The target is a DNA-binding response regulator from Actinomycetes.

Target sequence: MSEQPLRLLIAEDVELVAEAFEALLSTEPAFLVVARVGRGDQVLPAVERYRPDVALLDVDMPGATGIEAARLVTAGYPDCKVILLTALPGSGHVHRALAAGASGYLVKATTGARLIDAIKAVAAGTIVIDPQLAADALRSGPNALSEREQQILRLVDQGYSTRAIAAELFLSHGTVRNYLSTVMTKLDARTRVEAVRAAHRRGWL

Starting minibinder sequence: SRVLETALHPTADGSGYWRSVISEIPEGRRLLVFERPEAGRRIFLTVLATQEDARAFRDYFLDWLRAQQ

The predicted pose of the binder on its target:
């Protein structure tokens, strides 16, 4: 059993908030903050350099979102556990957080004691989801999109035209339009931009 | 806390079981835990407001666990 402290990375773009997190976590003798970054695109290089045990990532950051950064970290550095922090508990991101491989999904308004306990649990291999965010997942419901519908909507999110989607997936133009019509109906969306946003809100992408 | 419901769920690959536990905690809320019974190790925890919500999230999370195999 190692008695070394857990090595923590903090990713938070608001300096005062990052300082508050570091001050809080430094009160716990089990922890050592080894890095702070202010942008999502700085997370993976910092994980590579500092080898933290747990990375605390704000969901909303410049450069890349915390969820995008979590996907890269968990794919490349599976020994680094990721906790996502959100200011917006009604955002519906639980499905995306789990799909990205995050081990924790918490509101930023959580108490210091709960954050400390969550970090310890996550480091021990437990997945932790805040009550408000678990409730949000139930309100969003199961993902109503088929795997093909998700593929198509991800390509829309990446800026692909209907023709480019058809070429990419080896489908006819008419078939892609039919999939998109079904996706828009399932998401109650009038535009492709609305459909992408609604799917992200529900954690279906 | 008071245990209200437990269940064993076979893993998708048949290698073992997950155990779900729903417990009553203060103010009528529910603690949902998944664990590996043979290792005694907790793999998931959250809190829901009602028994119905706890069962719904248990079923959601079980589906997610099986999809990871």
């Amino acid at each position: 059993m190692s008695e070394q402290p857990l090595r923590l990375l903090i990713a938070e773009d608001v300096e005062l908030v990052a300082e508050a997190f570091e001050a809080l976590l430094s009160t716990e003798p089990a922890f050592l903050v080894v890095a702070r970054v202010g942008r999502g695109d700085q997370v993976l290089p910092a994980v590579e350099r500092y080898r933290p045990d747990v990375a605390l990532l704000d969901v909303d950051m410049p450069g890349a979102t915390g969820i995008e950064a979590a996907r890269l970290v968990t794919a490349g550095y599976p020994d680094c556990k990721v906790i996502l922090l959100t200011a917006l508990p009604g955002s519906g991101h639980v499905h995306r957080a789990l799909a990205a491989g995050a081990s924790g999904y918490l509101v930023k308004a959580t108490t210091g004691a709960r954050l400390i306990d969550a970090i310890k649990a996550v480091a021990a291999g437990t997945i932790v989801i805040d009550p408000q965010l678990a409730a949000d997942a139930l309100r969003s419901g199961p993902n109503a999109l088929s795997e093909r519908e998700q593929q198509i909507l991800r390509l829309v999110d990446q800026g692909y035209s209907t023709r480019a989607i058809a070429a990419e997936l080896f489908l006819s133009h008419g078939t892609v339009r039919n999939y998109l019509s079904t996706v828009m109906t399932k998401l109650d969306a009038r535009t492709r931009v609305e459909a992408v946003r609604a799917a992200h809100r529900r954690g279906w992408l | 806390s008071r245990v209200l419901e437990t269940a064993l769920h076979p893993t998708a690959d048949g290698s073992g079981y997950w155990r779900s536990v729903i417990s009553e905690i203060p103010e009528g809320r529910r603690l949902l835990v998944f664990e590996r019974p043979e290792a005694g190790r907790r793999i998931f925890l959250t809190v829901l407001a009602t028994q119905e919500d706890a069962r719904a999230f248990r079923d959601y999370f079980l589906d997610w666990l099986r999809a990871q195999q």

Every structure and outcome here comes from computational prediction, with nothing measured at the bench.

## Mutant 1

The swap p.Ala56Gln changes a residue in the binder's helix that rests against target Leu138. In this variant, the predicted interaction with the target is weakened, so the starting design remains the reference.

Gln56 still touches Leu138. Elsewhere, binder Leu45 gains contact with target Thr126, while binder Arg41 loses its hydrogen bond to the backbone of target Gly125. A longer, polar side chain may suit this hydrophobic spot less well than alanine.

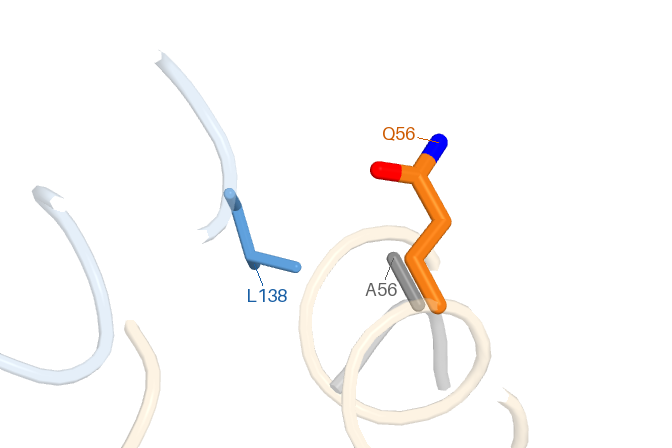
The p.Ala56Gln swap beside target Leu138, with the old side chain in gray, the new one in orange and the target in blue. These views use one predicted model apiece and draw its polar contacts as dashes; the description keeps to bonds found in a majority of the models.

## Mutant 2

In the binder's fourth strand, p.Thr46Trp replaces a threonine that hydrogen-bonds to the backbone of target Ile129 and lies against Ile129 and Ala134. The variant's predicted affinity, set against the reference, comes out far behind.

No reliable bound arrangement emerges. The bulky indole probably cannot fit where threonine sits, and it lacks the hydroxyl for that hydrogen bond.

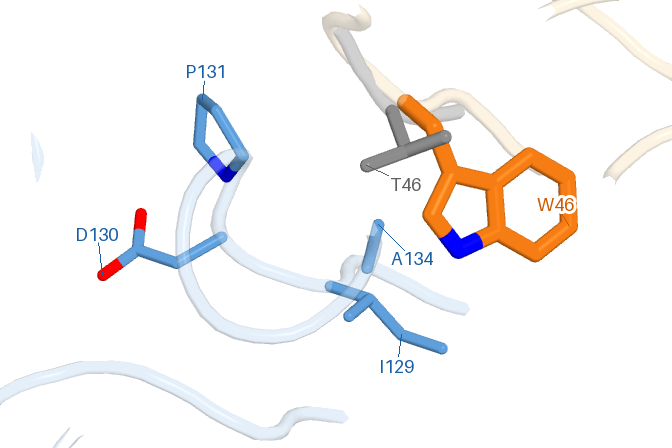
The p.Thr46Trp variant laid onto the reference's pose, with target Ile129, Asp130, Pro131 and Ala134.

## Mutant 3

With p.Thr46Ser, the same binder residue, next to target Ile129 and Ala134, keeps its hydroxyl and loses a methyl group. Honestly, the mutant looks like a large step backward in predicted binding.

The binder cannot be placed with confidence. A hydroxyl alone seems insufficient: threonine's branched shape likely supplies both close packing and a preference for strand geometry.

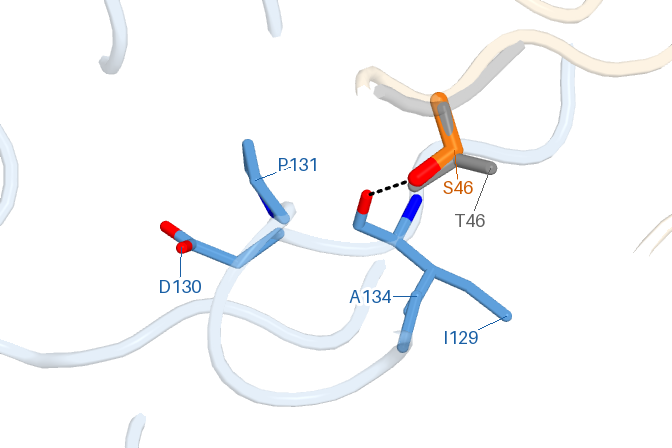
The p.Thr46Ser swap among target Ile129, Asp130, Pro131 and Ala134.

## Mutant 4

The swap p.Leu45Gly removes the side chain from a binder strand residue whose backbone hydrogen-bonds to those of target Ile127 and Ile129. In this variant, the modelled interaction is weakened.

Gly45 keeps only the bond to Ile127, and binder Tyr60 loses both its hydrogen bond and its packing with target His95. Glycine's flexibility may loosen the strand pairing, with effects reaching the helix.

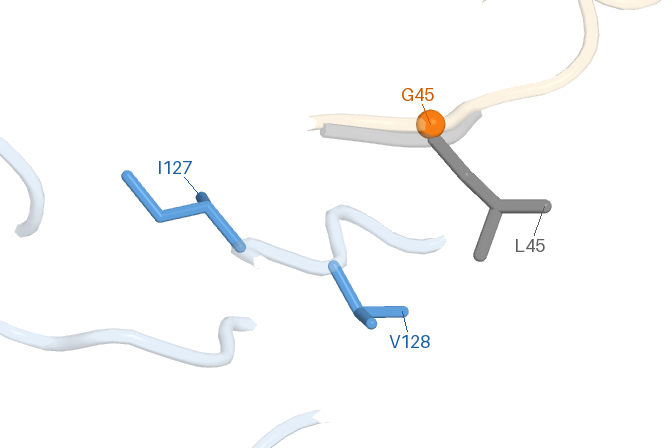
The p.Leu45Gly swap opposite target Ile127 and Val128.

## Mutant 5

Binder Phe44 sits against target Ile127 and Ile129, and p.Phe44Leu trades its ring for a smaller aliphatic group. The variant's computed affinity comes out ahead, and it becomes the reference.

Leu44 keeps both contacts, and binder Phe57 now reaches Ile129. Binder Arg41 loses its bond to target Gly125, and binder Thr46 its contact with target Ala134. Leucine may leave room for strand and helix to settle together around Ile129.

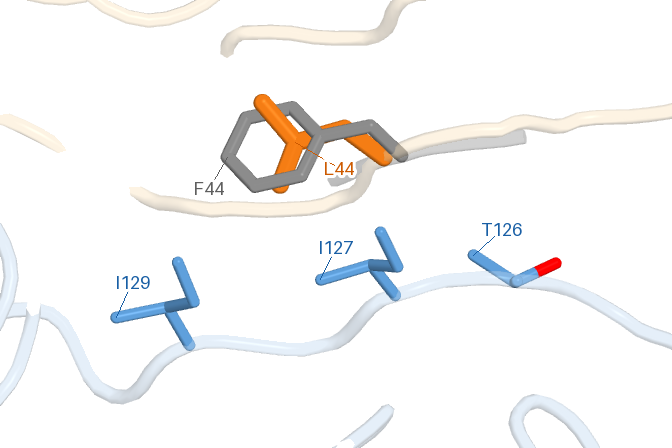
The p.Phe44Leu swap with target Thr126, Ile127 and Ile129.

## Mutant 6

The pair p.Ile43Thr/p.Leu44Phe changes binder Ile43, whose backbone pairs with target Ile127, and restores the ring beside target Ile127 and Ile129. Frankly, the prediction looks like a major step backward.

There is no dependable model of the complex. Since the starting design docks with Phe44, suspicion falls mainly on Thr43, which keeps isoleucine's branching but is smaller and more polar.

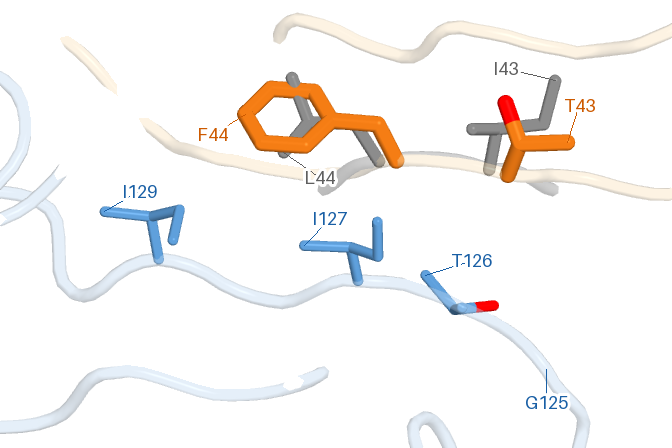
The p.Ile43Thr/p.Leu44Phe swaps near target Gly125, Thr126, Ile127 and Ile129.

## Mutant 7

The swap p.Ala56Pro puts proline where the binder's helix meets target Leu138. In this variant, the predicted interaction is greatly weakened.

The binding geometry is left uncertain. Proline has no backbone amide hydrogen to donate, so it probably distorts the helix that presents several interface side chains.

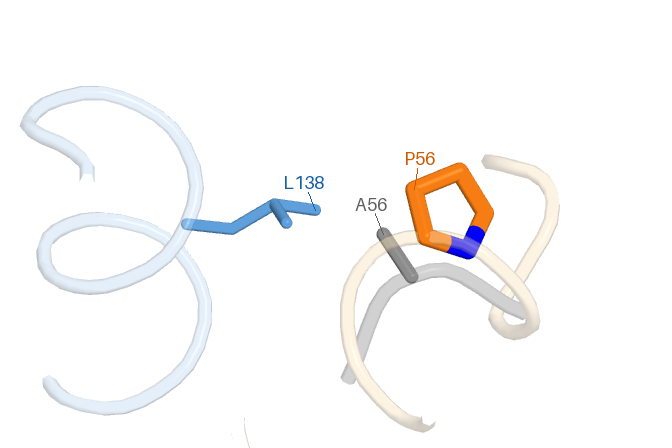
The p.Ala56Pro swap next to target Leu138.

## Mutant 8

Binder Val47 touches target Pro131, and p.Val47Thr gives it a polar side chain of similar shape. The variant's expected affinity comes out about even with the reference, which keeps valine.

Thr47 holds the Pro131 contact, and binder Phe61 picks up target Leu98. Shape may matter more than strict hydrophobicity at position 47.

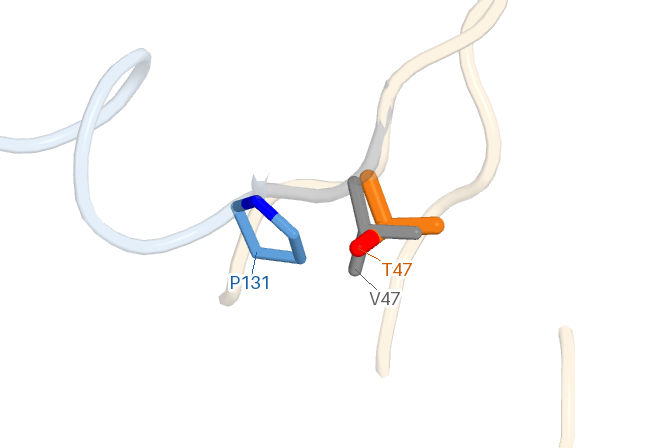
The p.Val47Thr swap beside target Pro131.

## Mutant 9

In a binder loop, p.Arg42Asp reverses the charge of a residue that leans on target Thr126 and hydrogen-bonds to it through the backbone. The mutant looks like a big step backward in computed binding.

Asp42 keeps the bond but loses the packing, a small change that hardly explains the drop. A negative charge may be unwelcome near this acidic target, or aspartate may favor a different loop shape.

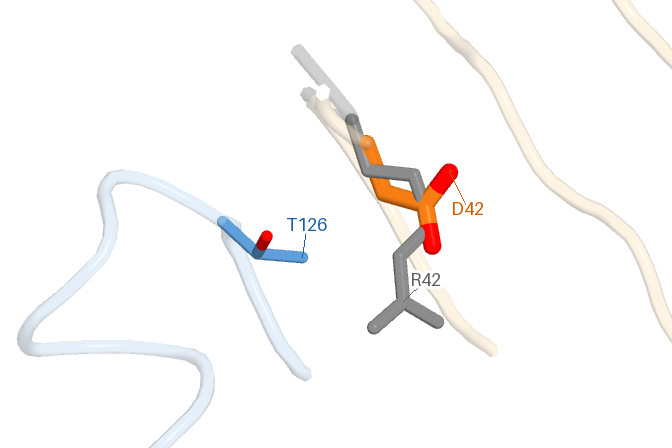
The p.Arg42Asp swap at target Thr126.

## Mutant 10

The swap p.Ile43Gln alters a binder residue whose only steady target contact is a backbone hydrogen bond with Ile127. In this variant, the modelled interaction is weakened.

That bond survives, so the contacts offer no explanation. Isoleucine, being both hydrophobic and beta-branched, may help hold the binder's strand in shape.

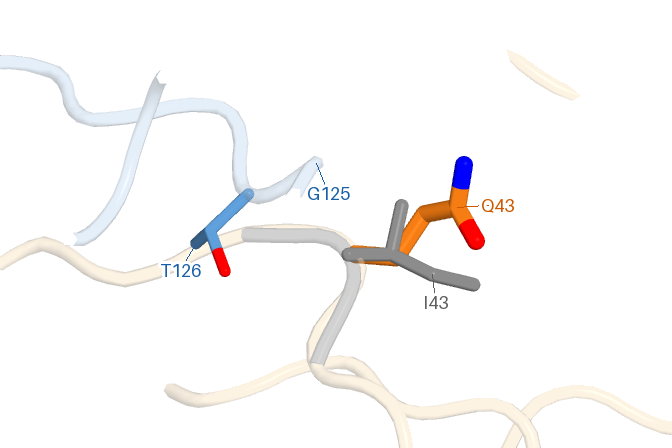
The p.Ile43Gln swap near target Gly125 and Thr126.

## Mutant 11

The pair p.Leu45Ile/p.Asp53His changes binder Leu45, backbone-paired with target Ile127 and Ile129, and binder Asp53, a helix residue touching target Leu138. Predicted affinity, set against the reference, comes out behind.

Ile45 keeps both bonds and adds contact with target Thr126, His53 still meets Leu138, and binder Arg41 regains its bond to target Gly125. These added contacts do not account for the decline, and neither swap can be blamed alone.

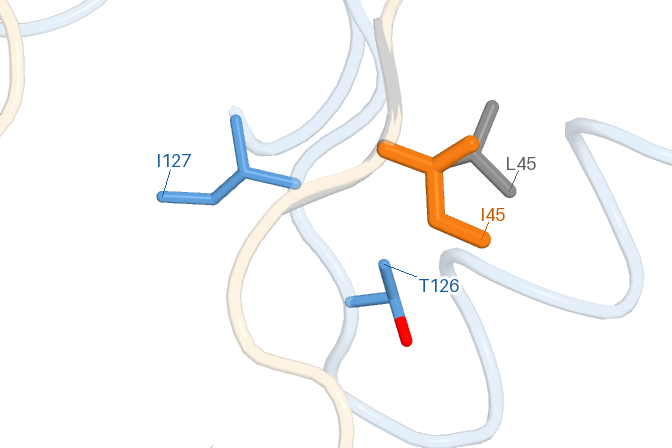
The p.Leu45Ile swap with target Thr126 and Ile127.

## Mutant 12

Two binder arginines change in p.Arg29Ile/p.Arg42Pro. Arg29, in the third strand, has no lasting target contact, while Arg42 both touches and hydrogen-bonds to target Thr126. Honestly, the mutant looks like an improvement in predicted binding, and both swaps enter the reference.

Ile29 makes no steady contact either, and Pro42 keeps only the backbone bond. Binder Arg41 now touches target Ala124 and binder Thr46 regains target Ala134, while binder Trp64 loses target Ile127. Proline may stiffen the loop leading into the strand, and isoleucine may steady the fold, but their contributions cannot be separated.

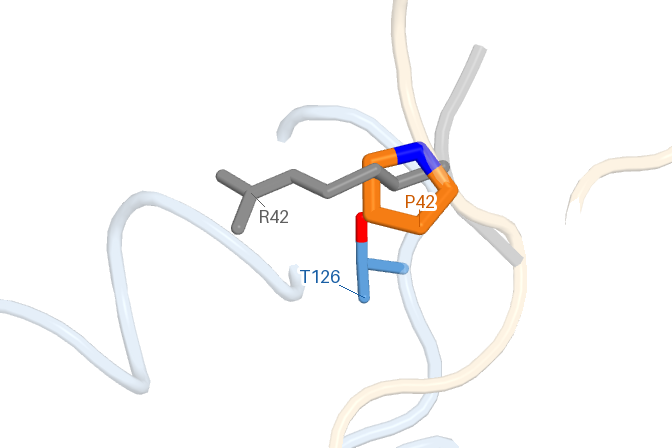
The p.Arg42Pro swap beside target Thr126.

## Mutant 13

The swap p.Leu48Phe enlarges a binder strand residue resting on target Ala134. In this variant, the computed interaction is sharply weakened.

Phe48 reaches both Ala134 and target Leu138, but binder Thr46 loses its own contact with Ala134. The rigid ring may crowd the target helix and disturb the fit nearby.

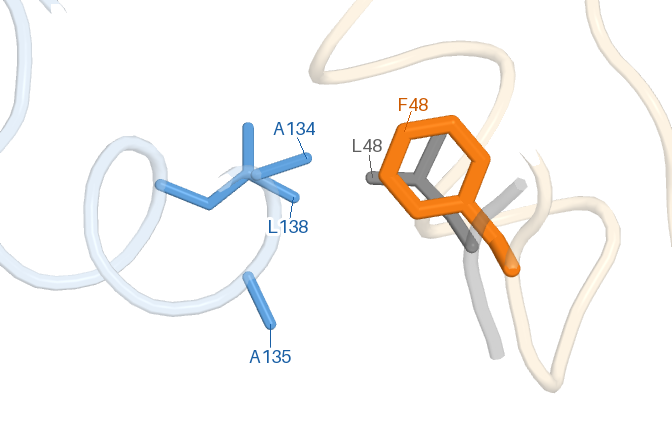
The p.Leu48Phe swap facing target Ala134, Ala135 and Leu138.

## Mutant 14

The pair p.Ile43Met/p.Tyr60Gln alters binder Ile43, backbone-paired with target Ile127, and binder Tyr60, which hydrogen-bonds to target His95 and nestles against His95 and Leu98. The variant's modelled affinity comes out behind the reference.

Met43 keeps the backbone bond, while Gln60 gives up both of tyrosine's partners and touches target Pro142. Losing the aromatic contact is a plausible cause, though an unbranched residue at position 43 may also contribute.

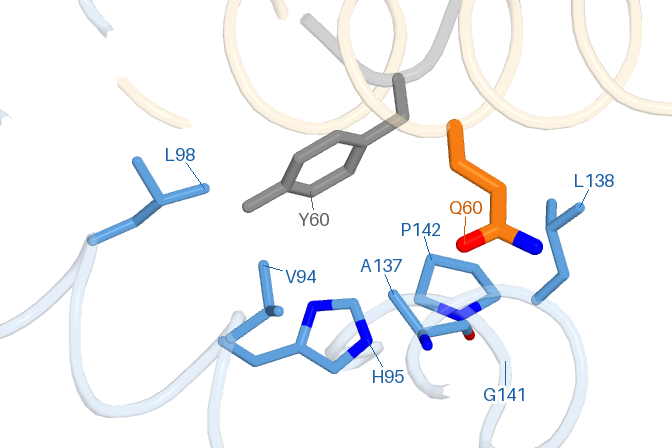
The p.Tyr60Gln swap with surrounding target residues, including His95, Leu98 and Pro142.

## Mutant 15

The swap p.Leu45Arg places a positive charge on the binder residue whose backbone pairs with target Ile127 and Ile129. In the prediction, this mutant looks like an improvement, and it becomes the reference.

Arg45 keeps both hydrogen bonds and forms a salt bridge with target Asp117. The gain likely comes from a side chain long enough to reach that helix's carboxylate without disturbing the strand.

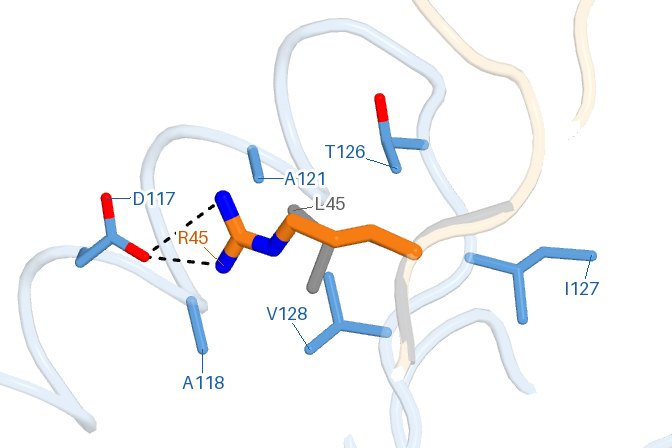
The p.Leu45Arg swap with target Asp117, Ala118, Ala121, Thr126, Ile127 and Val128.

## Mutant 16

In the binder's helix, p.Ala56Leu/p.Trp64Leu enlarges the residue against target Leu138 and shrinks the one against target Leu98. In this variant, the predicted interaction is weakened.

Each leucine keeps its predecessor's partner, so the contacts leave the cause open. Crowding at position 56, less buried surface at position 64, or both could be responsible.

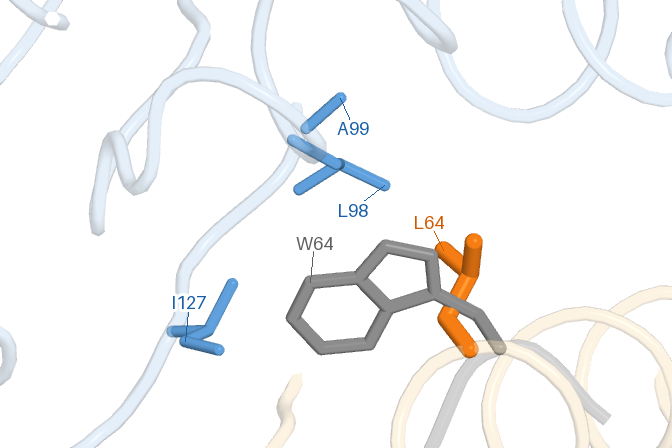
The p.Trp64Leu swap near target Leu98, Ala99 and Ile127.

## Mutant 17

The swap p.Val47Ile adds one carbon to the binder side chain touching target Pro131. The variant's computed affinity comes out roughly even, and the reference is unchanged.

Ile47 makes the same contact. Together with the threonine result, this suggests a position that tolerates modest changes among beta-branched residues.

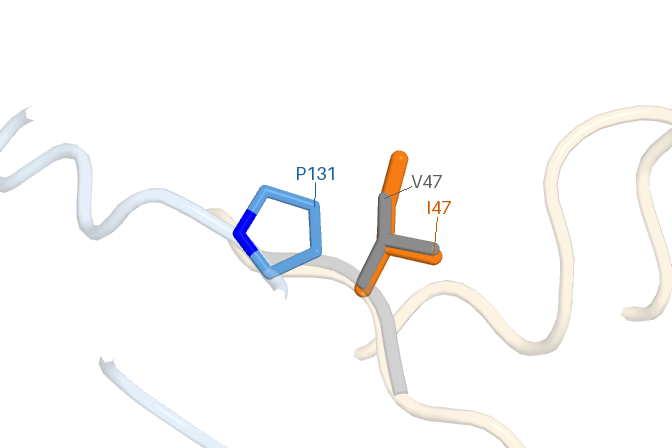
The p.Val47Ile swap next to target Pro131.

## Mutant 18

Now with Arg45 in the binder, p.Leu48Phe again replaces the leucine against target Ala134. Honestly, the mutant looks like a large step backward in expected binding.

This time no trustworthy placement is found. The same result in two backgrounds suggests that the site has too little room for the ring.

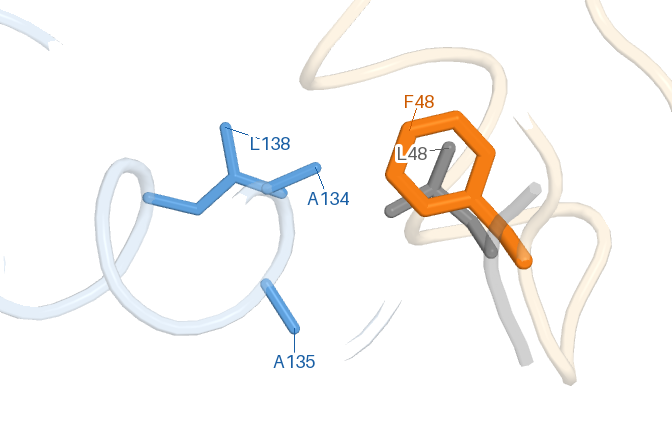
The p.Leu48Phe swap with target Ala134, Ala135 and Leu138.

## The resulting design

The best design overall is mutant 15, which carries p.Arg29Ile/p.Arg42Pro/p.Phe44Leu/p.Leu45Arg. Its predicted binding is far better than that of the starting design, and its interface is modelled with confidence.

Final sequence: SRVLETALHPTADGSGYWRSVISEIPEGIRLLVFERPEAGRPILRTVLATQEDARAFRDYFLDWLRAQQ

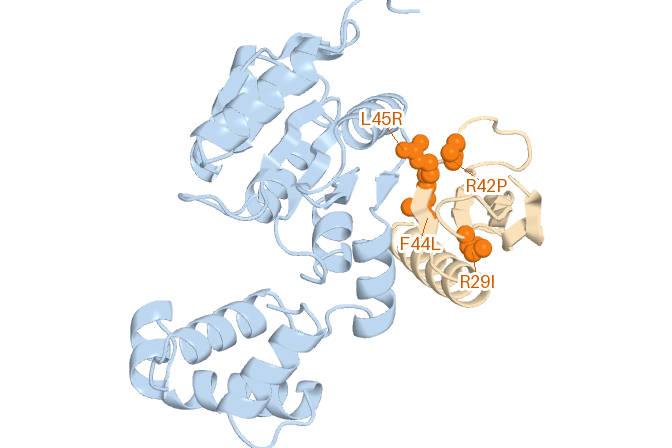
The whole final complex, with the target in pale blue, the binder in pale orange and the side chains that differ from the start as orange spheres.

## What the target wants

The predictions favor a binder strand that pairs with the backbone of target Ile127 and Ile129 through binder positions 43 and 45. Position 43 does best with hydrophobic, branched isoleucine, and position 45 with arginine, which also reaches target Asp117. Between them, leucine is preferred to phenylalanine. Binder Thr46 supplies both a hydrogen bond and compact packing, and Leu48 suits target Ala134. Position 47 accepts valine, threonine or isoleucine against target Pro131. In the binder's preceding loop, Pro42 is favored, although only tested together with Ile29.

The favored models also cover the target's hydrophobic surface with the binder's helix. Binder Asp53, a small Ala56 and Phe57 meet target Leu138, with Phe57 also reaching Ile129. Further along, the binder's aromatic Tyr60, Phe61 and Trp64 together cover target His95, Leu98 and Ile127.

The predictions most strongly disfavor aspartate at binder position 42, tryptophan or serine at 46, phenylalanine at 48, proline at 56 and probably threonine at 43. Glycine at 45 and glutamine at 43 or 56 also cost predicted affinity. Keeping Asp53, Tyr60 and Trp64 looks prudent, though the evidence for each comes only from paired swaps.